Engineer: The target is RNA pyrophosphohydrolase from Campylobacter jejuni subsp. doylei: MENEKNYRPNVAAIVLSSSYPFECKIFIAKRSDMDNIWQFPQGGIDKGESAKNALFRELKEEIGTDEVEIIAEYPEWLSYDFPGKIVKKMYPYDGQIQKYFLVRLKHGATININTKHPEFDDYQFVSVKQIFEMINHFKKNIYVKVIKYFEEKGYI

The starting minibinder is: MTEETRRELRRLAREFDAAGPDEEKAEVLRRIAKTLQYTDEETEVLVRHFREGPGELVEKAVALLRSSNPRELLAAAVEIHRLVKLQAKREAQ

The predicted pose of the binder on its target:
Amino acid sequence: MENEKNYRPNVAAIVLSSSYPFECKIFIAKRSDMDNIWQFPQGGIDKGESAKNALFRELKEEIGTDEVEIIAEYPEWLSYDFPGKIVKKMYPYDGQIQKYFLVRLKHGATININTKHPEFDDYQFVSVKQIFEMINHFKKNIYVKVIKYFEEKGYI
Amino acid sequence: MTEETRRELRRLAREFDAAGPDEEKAEVLRRIAKTLQYTDEETEVLVRHFREGPGELVEKAVALLRSSNPRELLAAAVEIHRLVKLQAKREAQ
């Protein structure tokens, strides 16, 4: 019996404001489909699409702009399992395997979360400490791992 | 980063390269750090890294501040930021 899970390939972005590195503020957005859930932008990688191409496409689709510069990448792909109710919604996937990018908004980039198919209904740029206070959902362990990596490397 | 800040950083990077003794380079480095809005404490961390650590990383990052390419200038600023944060963390132990 095969027990391996089916993970959806995905990209996620830690988006720094255009004032980085003089200020270190991170974009976080409230999901429109879940009450009081704040997360980083993320999205599935299409078949035949590179992780970088997916990053720019998903940022444009979710936050209205792909005008970013890649600062760093988390060195590994990270997986998580969907909670039970979400698993049914995401059939045939049991979870996601994600590539994390640290990016900076270019000067003059404009965020617009009122996109064609809105994922978010609010957003903020907040400090790293505030991120840990705002994240209280099943992705918290991955977010902590990725943020601590970038802190340890001196990026944030 | 304003154009005036970029112009000042390029000027200071050239002064850093032209300075002879490490003491003169350190003084220019303090001015670079001030222009990058570091505190006095962070500035001295960077100067100590230059003098006592692998100072060539500081020199390489400063040299990139001369670039007219905004991507290279950003990369230089990020590298200086990383050097300051990592050294300050080590010294706080």

Analyst: All structures and binding effects discussed here are computed, not measured.

Engineer: R71V/L74Y on the binder: keep or toss, binding-wise?

Analyst: Toss; predicted binding worsens greatly. In the starting design, Leu74 on helix 5 rests against the target's Glu69 and Arg104, while binder Arg71 only grazes that glutamate. The mutant has no reliable pose from which to read new contacts. Tyrosine may fit poorly in the leucine's space, but the effects of the two mutations can't be separated.

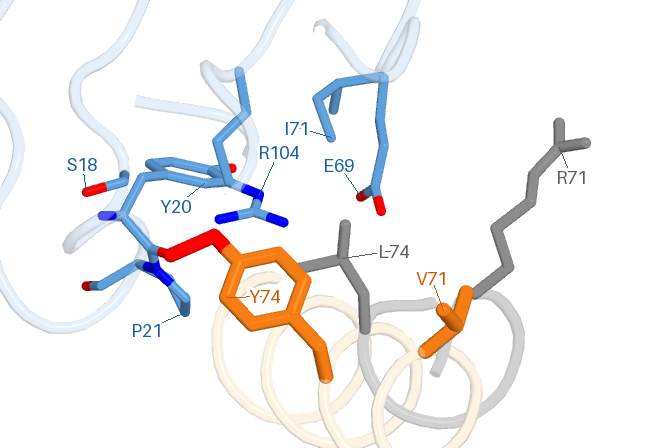
L74Y and R71V near target Tyr20, Glu69, Ile71 and Arg104, with old side chains gray, new ones orange and target residues blue. Each close-up shows one of several predicted models, with close polar atoms joined by dashes; only those that persist from model to model count as bonds in the text.

Engineer: Should I expect L36M/L74E/H81Q to boost binding?

Analyst: No, expect a steep decline. Binder Leu36, on helix 2, touches the target's Phe22. His81, on helix 5, lies against target Pro21 and hydrogen-bonds to the backbone of Tyr155. The mutant can't be placed with confidence. Plausibly, a glutamate at 74 is repelled by the target's Glu69, and glutamine lacks the packing surface of the histidine ring.

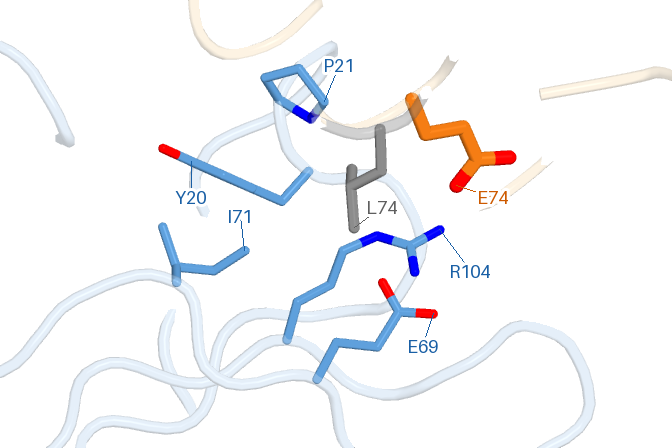
L74E laid onto the incumbent's pose, near target Glu69, Ile71 and Arg104.

Engineer: Gain, loss or no change from L74V/R82Y?

Analyst: A large predicted loss. Arg82, on the binder's helix 5, hydrogen-bonds to the backbone of target Lys153 and lies along Gly154 and Tyr155. Tyrosine may be too rigid to do the same, and valine has less reach than Leu74, though without a dependable pose both ideas are conjecture.

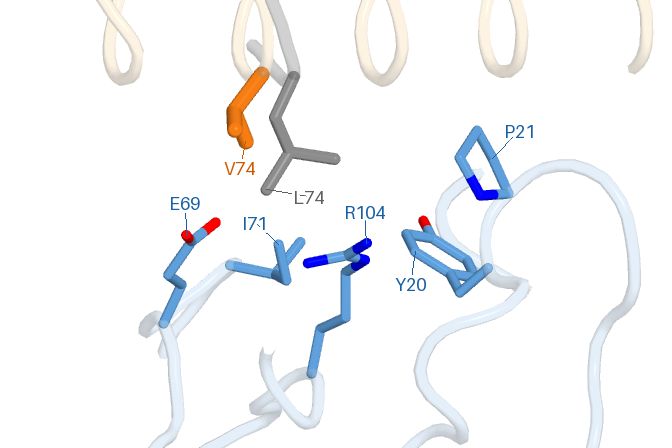
L74V overlaid on the incumbent's pose, beside target Glu69, Ile71 and Arg104.

Engineer: Is R71K/L74M/H81R a gain-of-affinity mutant?

Analyst: No, it reduces predicted affinity. Lysine keeps the charge at binder position 71 and methionine keeps 74 hydrophobic, but arginine replaces the compact ring beside target Pro21 with a long, charged chain. No convincing pose emerges, so I can't tell which contacts survive.

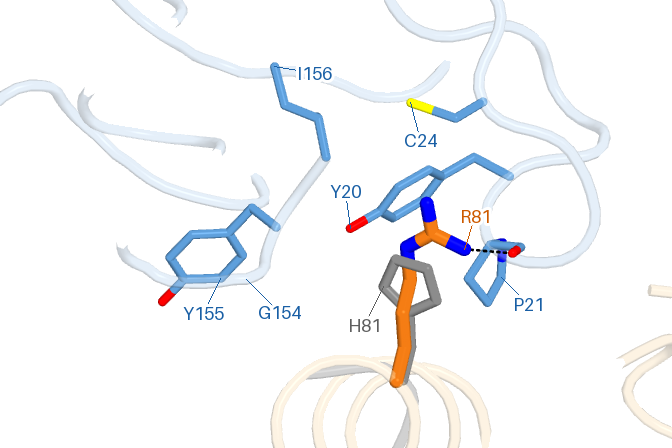
H81R with target Tyr20, Pro21, Gly154 and Tyr155.

Engineer: Is L36A/V78I/K89L harmful or helpful to the complex?

Analyst: Harmful, by prediction. Val78 on helix 5 nestles among the target's Tyr20, Ile71 and Tyr155, whereas binder Lys89 hardly reaches target Glu152. The mutant's placement is uncertain. Isoleucine might crowd the valine's site, and alanine at 36 would offer target Phe22 less surface than leucine does.

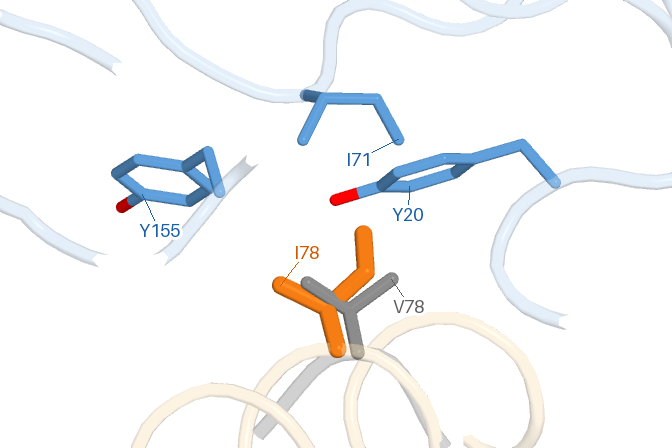
V78I laid onto the incumbent's pose, among target Tyr20, Ile71 and Tyr155.

Engineer: Is the interaction likely to be reinforced by L74K/K85T?

Analyst: No, it is predicted to be badly undermined. Binder Lys85, on helix 5, contacts Gly154 and Ile156 at the target's C-terminus, which threonine may not reach. A lysine at 74 could pair with target Glu69, but would also bring positive charge near Arg104. There is no trustworthy pose to settle this.

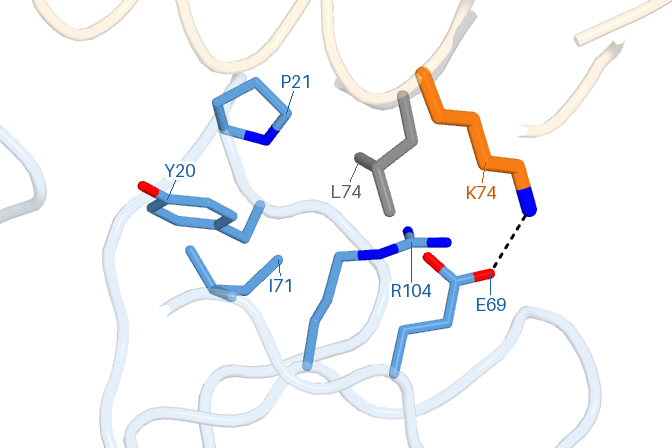
L74K near target Glu69, Ile71 and Arg104.

Engineer: Do I keep or toss Q37M/R82L/L86Q?

Analyst: Toss; modelled binding is much worse, and the starting design remains the incumbent. The binder's loop residue Gln37 just brushes target Phe22, while Leu86 on helix 5 covers target Lys153 and Gly154. The mutant finds no clear pose. A leucine side chain can't make Arg82's hydrogen bond, and glutamine makes position 86 polar, so either could contribute.

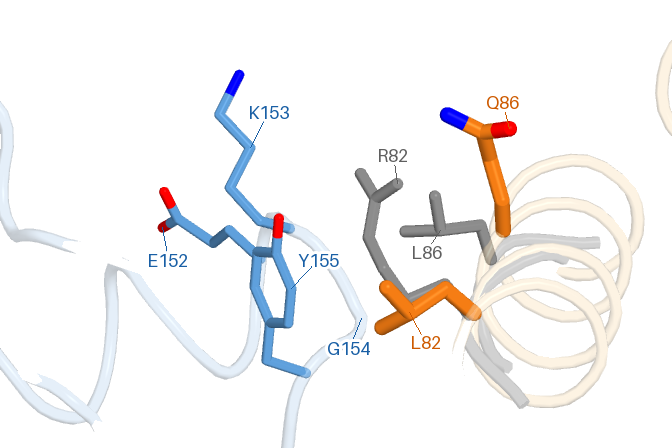
R82L and L86Q overlaid on the incumbent's pose, by target Lys153, Gly154 and Tyr155.

Engineer: Should I expect a boost from L36I/H49Y/R71P?

Analyst: Yes, a large boost is predicted, and this becomes the incumbent. Binder Ile36 keeps the contact with target Phe22. Position 49, on helix 3, has no lasting target contact before or after, and Pro71 gives up the arginine's faint touch on target Glu69. Elsewhere, binder Met1 gains packing against target Ser19 and Glu23, plus a backbone hydrogen bond to Glu23. Proline near the start of helix 5 may steady the binder's shape, but no mutation can be credited alone.

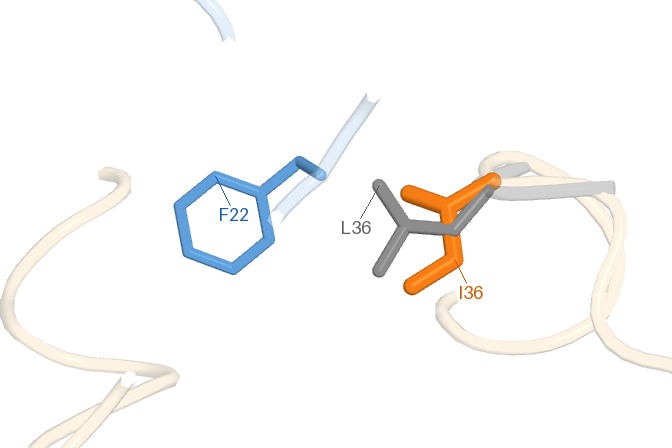
L36I beside target Phe22, with the old binder laid onto the new pose.

Engineer: On that background, is L65Y/R82V a gain, a loss or no change?

Analyst: A heavy computed loss. Leu65, on the incumbent's helix 4, touches target Phe22, and tyrosine drops that contact. Binder Val82 still meets target Gly154 and Tyr155 but can't hydrogen-bond to the Lys153 backbone. The binder's Met1 also loses its packing against target Phe22 and Glu23.

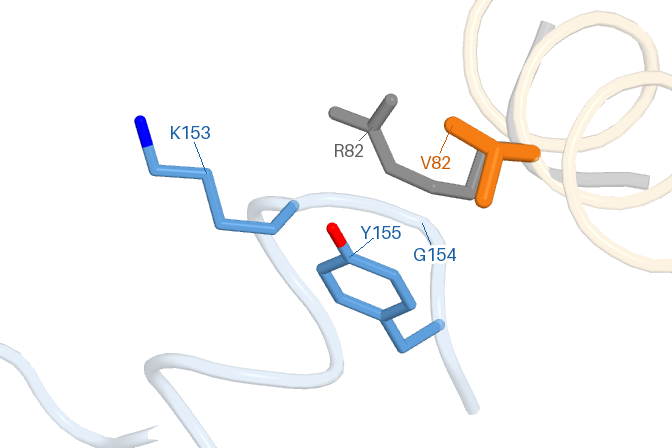
R82V with target Lys153, Gly154 and Tyr155.

Engineer: Does N69H/H81L bring a gain of affinity?

Analyst: No, predicted affinity falls sharply. The binder's loop residue Asn69 hydrogen-bonds to target Arg104 and the His107 backbone, and lies against Lys106 and His107. Histidine may not reproduce that geometry, and leucine at 81 has no polar group for the backbone of target Tyr155. The mutant's pose is too uncertain to confirm either idea.

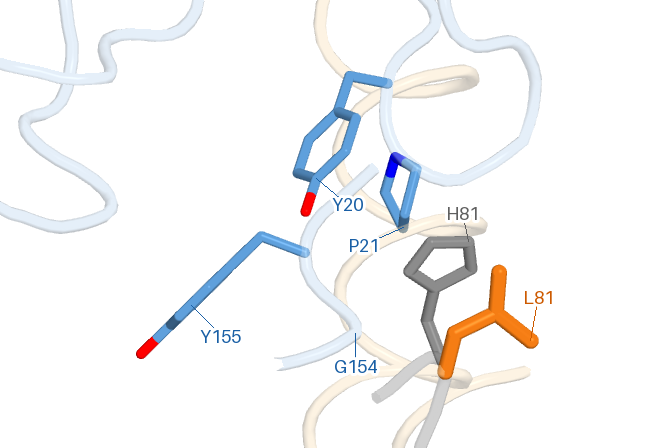
H81L laid onto the incumbent's pose, near target Tyr20, Pro21 and Tyr155.

Engineer: Would M1V/L74F/H81Y help or harm the complex?

Analyst: Harm it considerably, the prediction says. Binder Met1 spans target Ser19, Phe22 and Glu23, a stretch valine may be too short to cover. The bulkier side chains at 74 and 81 could also keep helix 5 from seating, although no reliable pose shows this.

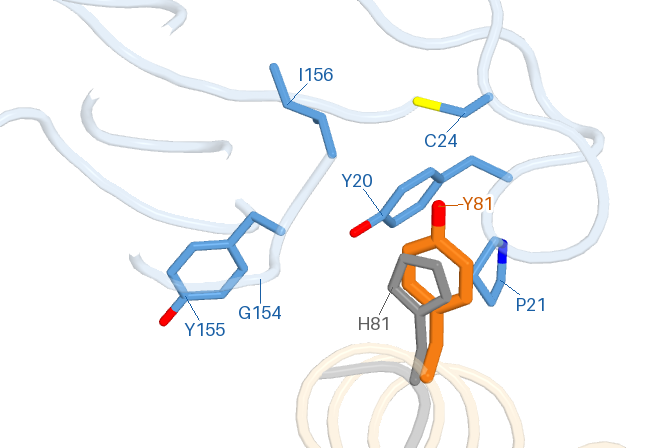
H81Y with target Tyr20, Pro21, Gly154 and Tyr155.

Engineer: Is Q37E/S67D likely to reinforce the interaction?

Analyst: Yes, it is predicted to, and both mutations join the incumbent. Neither loop position holds a steady contact with the target, before or after. However, the neighbouring binder Ser68 gains a backbone hydrogen bond to target Arg104 and packing against His107. Added negative charge may suit that basic patch, or the loop may simply settle differently.

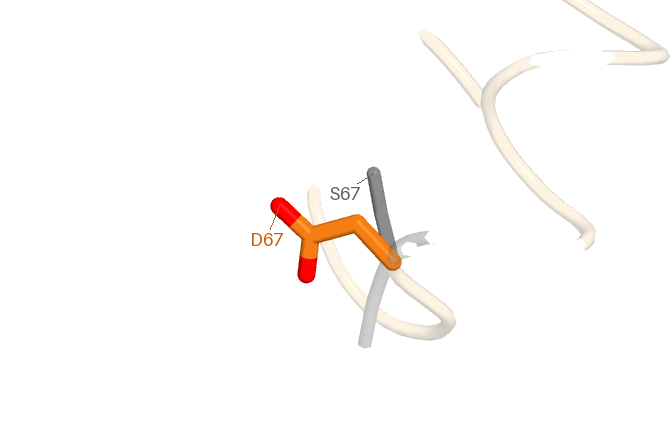
S67D, with no target residue close enough to be drawn.

Engineer: M1Q/P71N/V78M: keep or toss?

Analyst: Toss; computed binding is far weaker. Gln1 loses the methionine's hold on target Ser19, Phe22 and Glu23, and Asn71 loses a marginal contact with target Glu69. Met78 keeps target Tyr20 and Ile71 but trades Tyr155 for Pro21. Although binder Lys85 picks up target Gly154, the binder's Ser68 and Asn69 lose their respective hydrogen bonds to target Arg104 and His107.

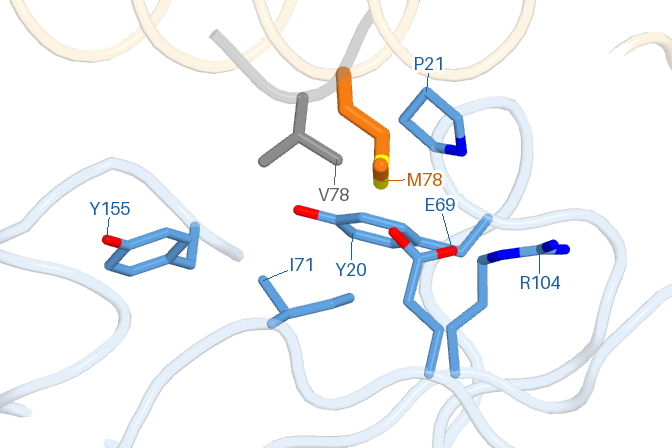
V78M among target Tyr20, Pro21, Ile71 and Tyr155.

Engineer: Should R6N/L74Y/V78D boost binding?

Analyst: No, expect a severe decline. Arg6, on the binder's helix 1, hydrogen-bonds to target Ser19, while Leu74 and Val78 both lean on target Ile71. None of their replacements keeps a stable contact. The binder shifts, and its Ser68 and Asn69 again lose hydrogen bonds. Burying aspartate in the valine's hydrophobic site would probably be costly.

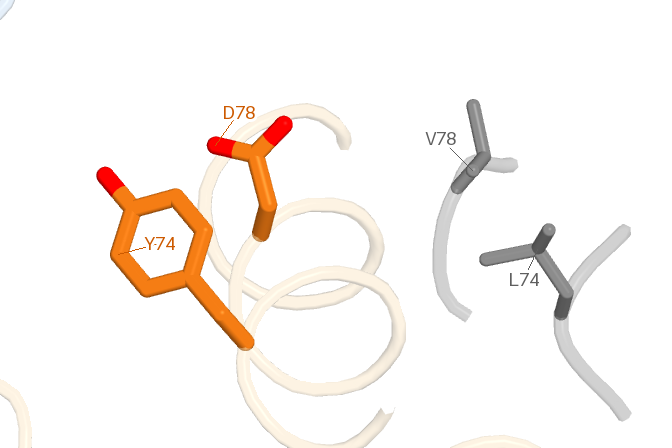
L74Y and V78D, with the old binder laid onto the new pose and no target residue near enough to draw.

Engineer: Gain, loss or no change from R6H/A61I/V78Y?

Analyst: A large loss in predicted binding. Tyr78 reaches target Tyr20, Pro21 and Ile71 and hydrogen-bonds to Glu69 and Arg104. Ile61 on helix 4 firms up a slight contact with target Phe22, and binder Lys85 meets target Gly154. But position 78 leaves target Tyr155, His6 loses target Ser19, Met1 slips off target Phe22, and Ser68 releases target Arg104 and His107. The new contacts apparently don't repay those losses.

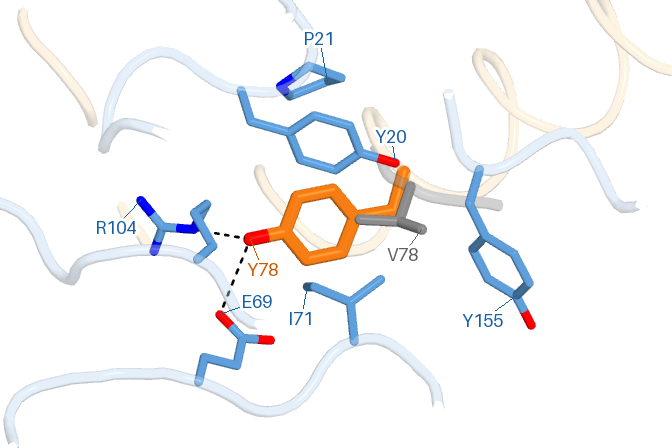
V78Y with target Tyr20, Glu69, Ile71, Arg104 and Tyr155.

Engineer: Is Y38M/S68P/P70N a gain-of-affinity mutant?

Analyst: Yes, predicted affinity improves, making this the incumbent. All three sit in binder loops, and 38 and 70 have no persistent target contact in either form. Pro68 retains serine's backbone hydrogen bond to target Arg104 and its contact with His107. Further away, binder His81 adds a hydrogen bond to the backbone of target Gly154. Moving the proline may help helix 5 seat, though Y38M could matter too.

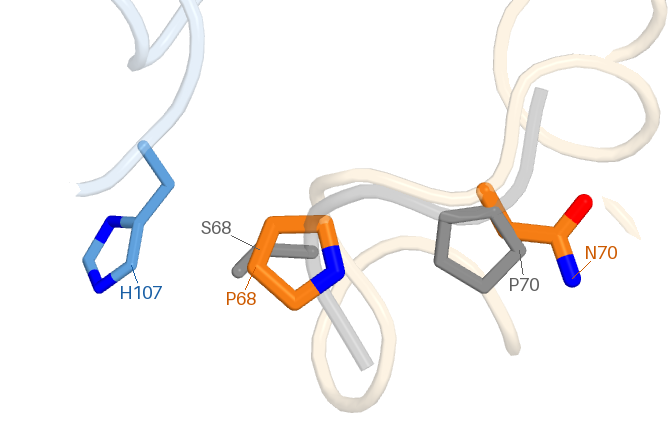
S68P and P70N near target His107.

Engineer: Is L64W/H81W harmful or helpful?

Analyst: Very harmful, as modelled. Trp64 on helix 4 extends the leucine's contact with target Phe22 to Tyr20 and Pro21. Trp81 touches target Pro21 and bonds to its backbone, but forfeits histidine's packing against Tyr20 and Tyr155 and its hydrogen bonds to the Gly154 and Tyr155 backbones. Binder Met1 also leaves target Phe22. New contacts from binder Val78 to target Pro21 and from Lys85 to the target's Ile156 backbone seem not to compensate.

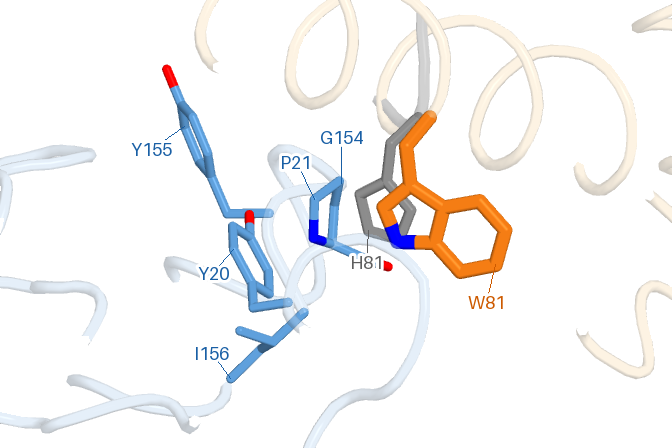
H81W with target Tyr20, Pro21, Gly154, Tyr155 and Ile156.

Engineer: Is the interaction likely to be reinforced by T5V/P54Y/R66L?

Analyst: No, it is predicted to stay about as it is, so the incumbent stands. These binder positions lie on helix 1, in a loop and on helix 4, respectively. Neither old nor new residues engage the target consistently, which fits a neutral result.

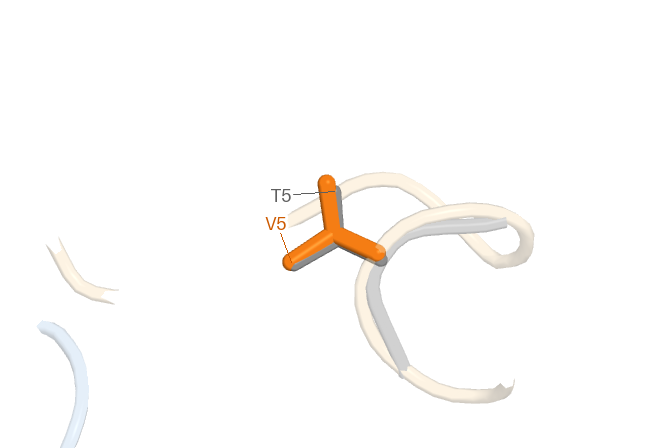
T5V, with no target residue near enough to be shown.

Engineer: Which design is best overall?

Analyst: The one carrying L36I/Q37E/Y38M/H49Y/S67D/S68P/P70N/R71P. Its predicted binding is far better than the starting design's, and its interface is modelled with confidence. Its sequence is: MTEETRRELRRLAREFDAAGPDEEKAEVLRRIAKTIEMTDEETEVLVRYFREGPGELVEKAVALLRDPNNPELLAAAVEIHRLVKLQAKREAQ

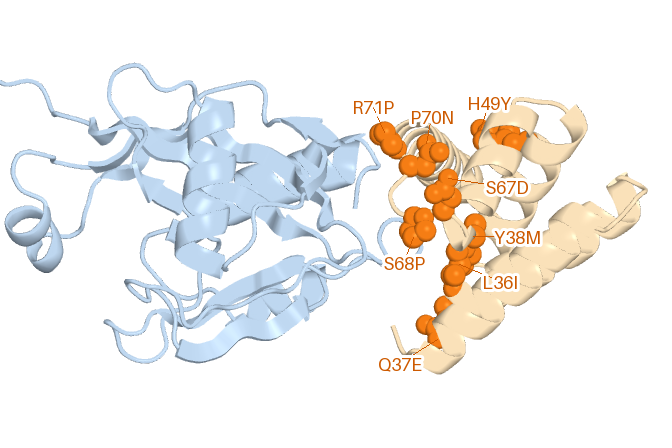
The whole final complex, with the target pale blue, the binder pale orange and side chains that differ from the start as orange spheres.

Engineer: What does this target want from a binder?

Analyst: The predictions favor keeping the central face of helix 5. That means a medium aliphatic Leu74 against target Glu69, Ile71 and Arg104, a small Ala77 against target Pro21, and a compact Val78 against target Ile71 and Tyr155. Binder His81 supplies a small polar ring that both packs and hydrogen-bonds to the target backbone at Gly154 and Tyr155. Arg82 provides a long donor for the backbone of target Lys153, with hydrophobic Leu86 alongside.

Around that face, they favor nonaromatic hydrophobic side chains on target Phe22, supplied by binder Met1, Ile36, Leu64 and Leu65, and a hydrogen bond from binder Arg6 to target Ser19. The binder's rigid Pro68 and polar Asn69 hold the patch formed by target Arg104 and His107.

The predicted gains come from mutations at or beyond the rim, with contacts added by residues that aren't themselves mutated. The predictions disfavor charge or extra bulk at binder positions 74 and 78, replacing His81 or Arg82, and dislodging Met1 or the loop at 68 and 69, even in exchange for new contacts. Since every mutant combines mutations, each of these preferences remains an inference.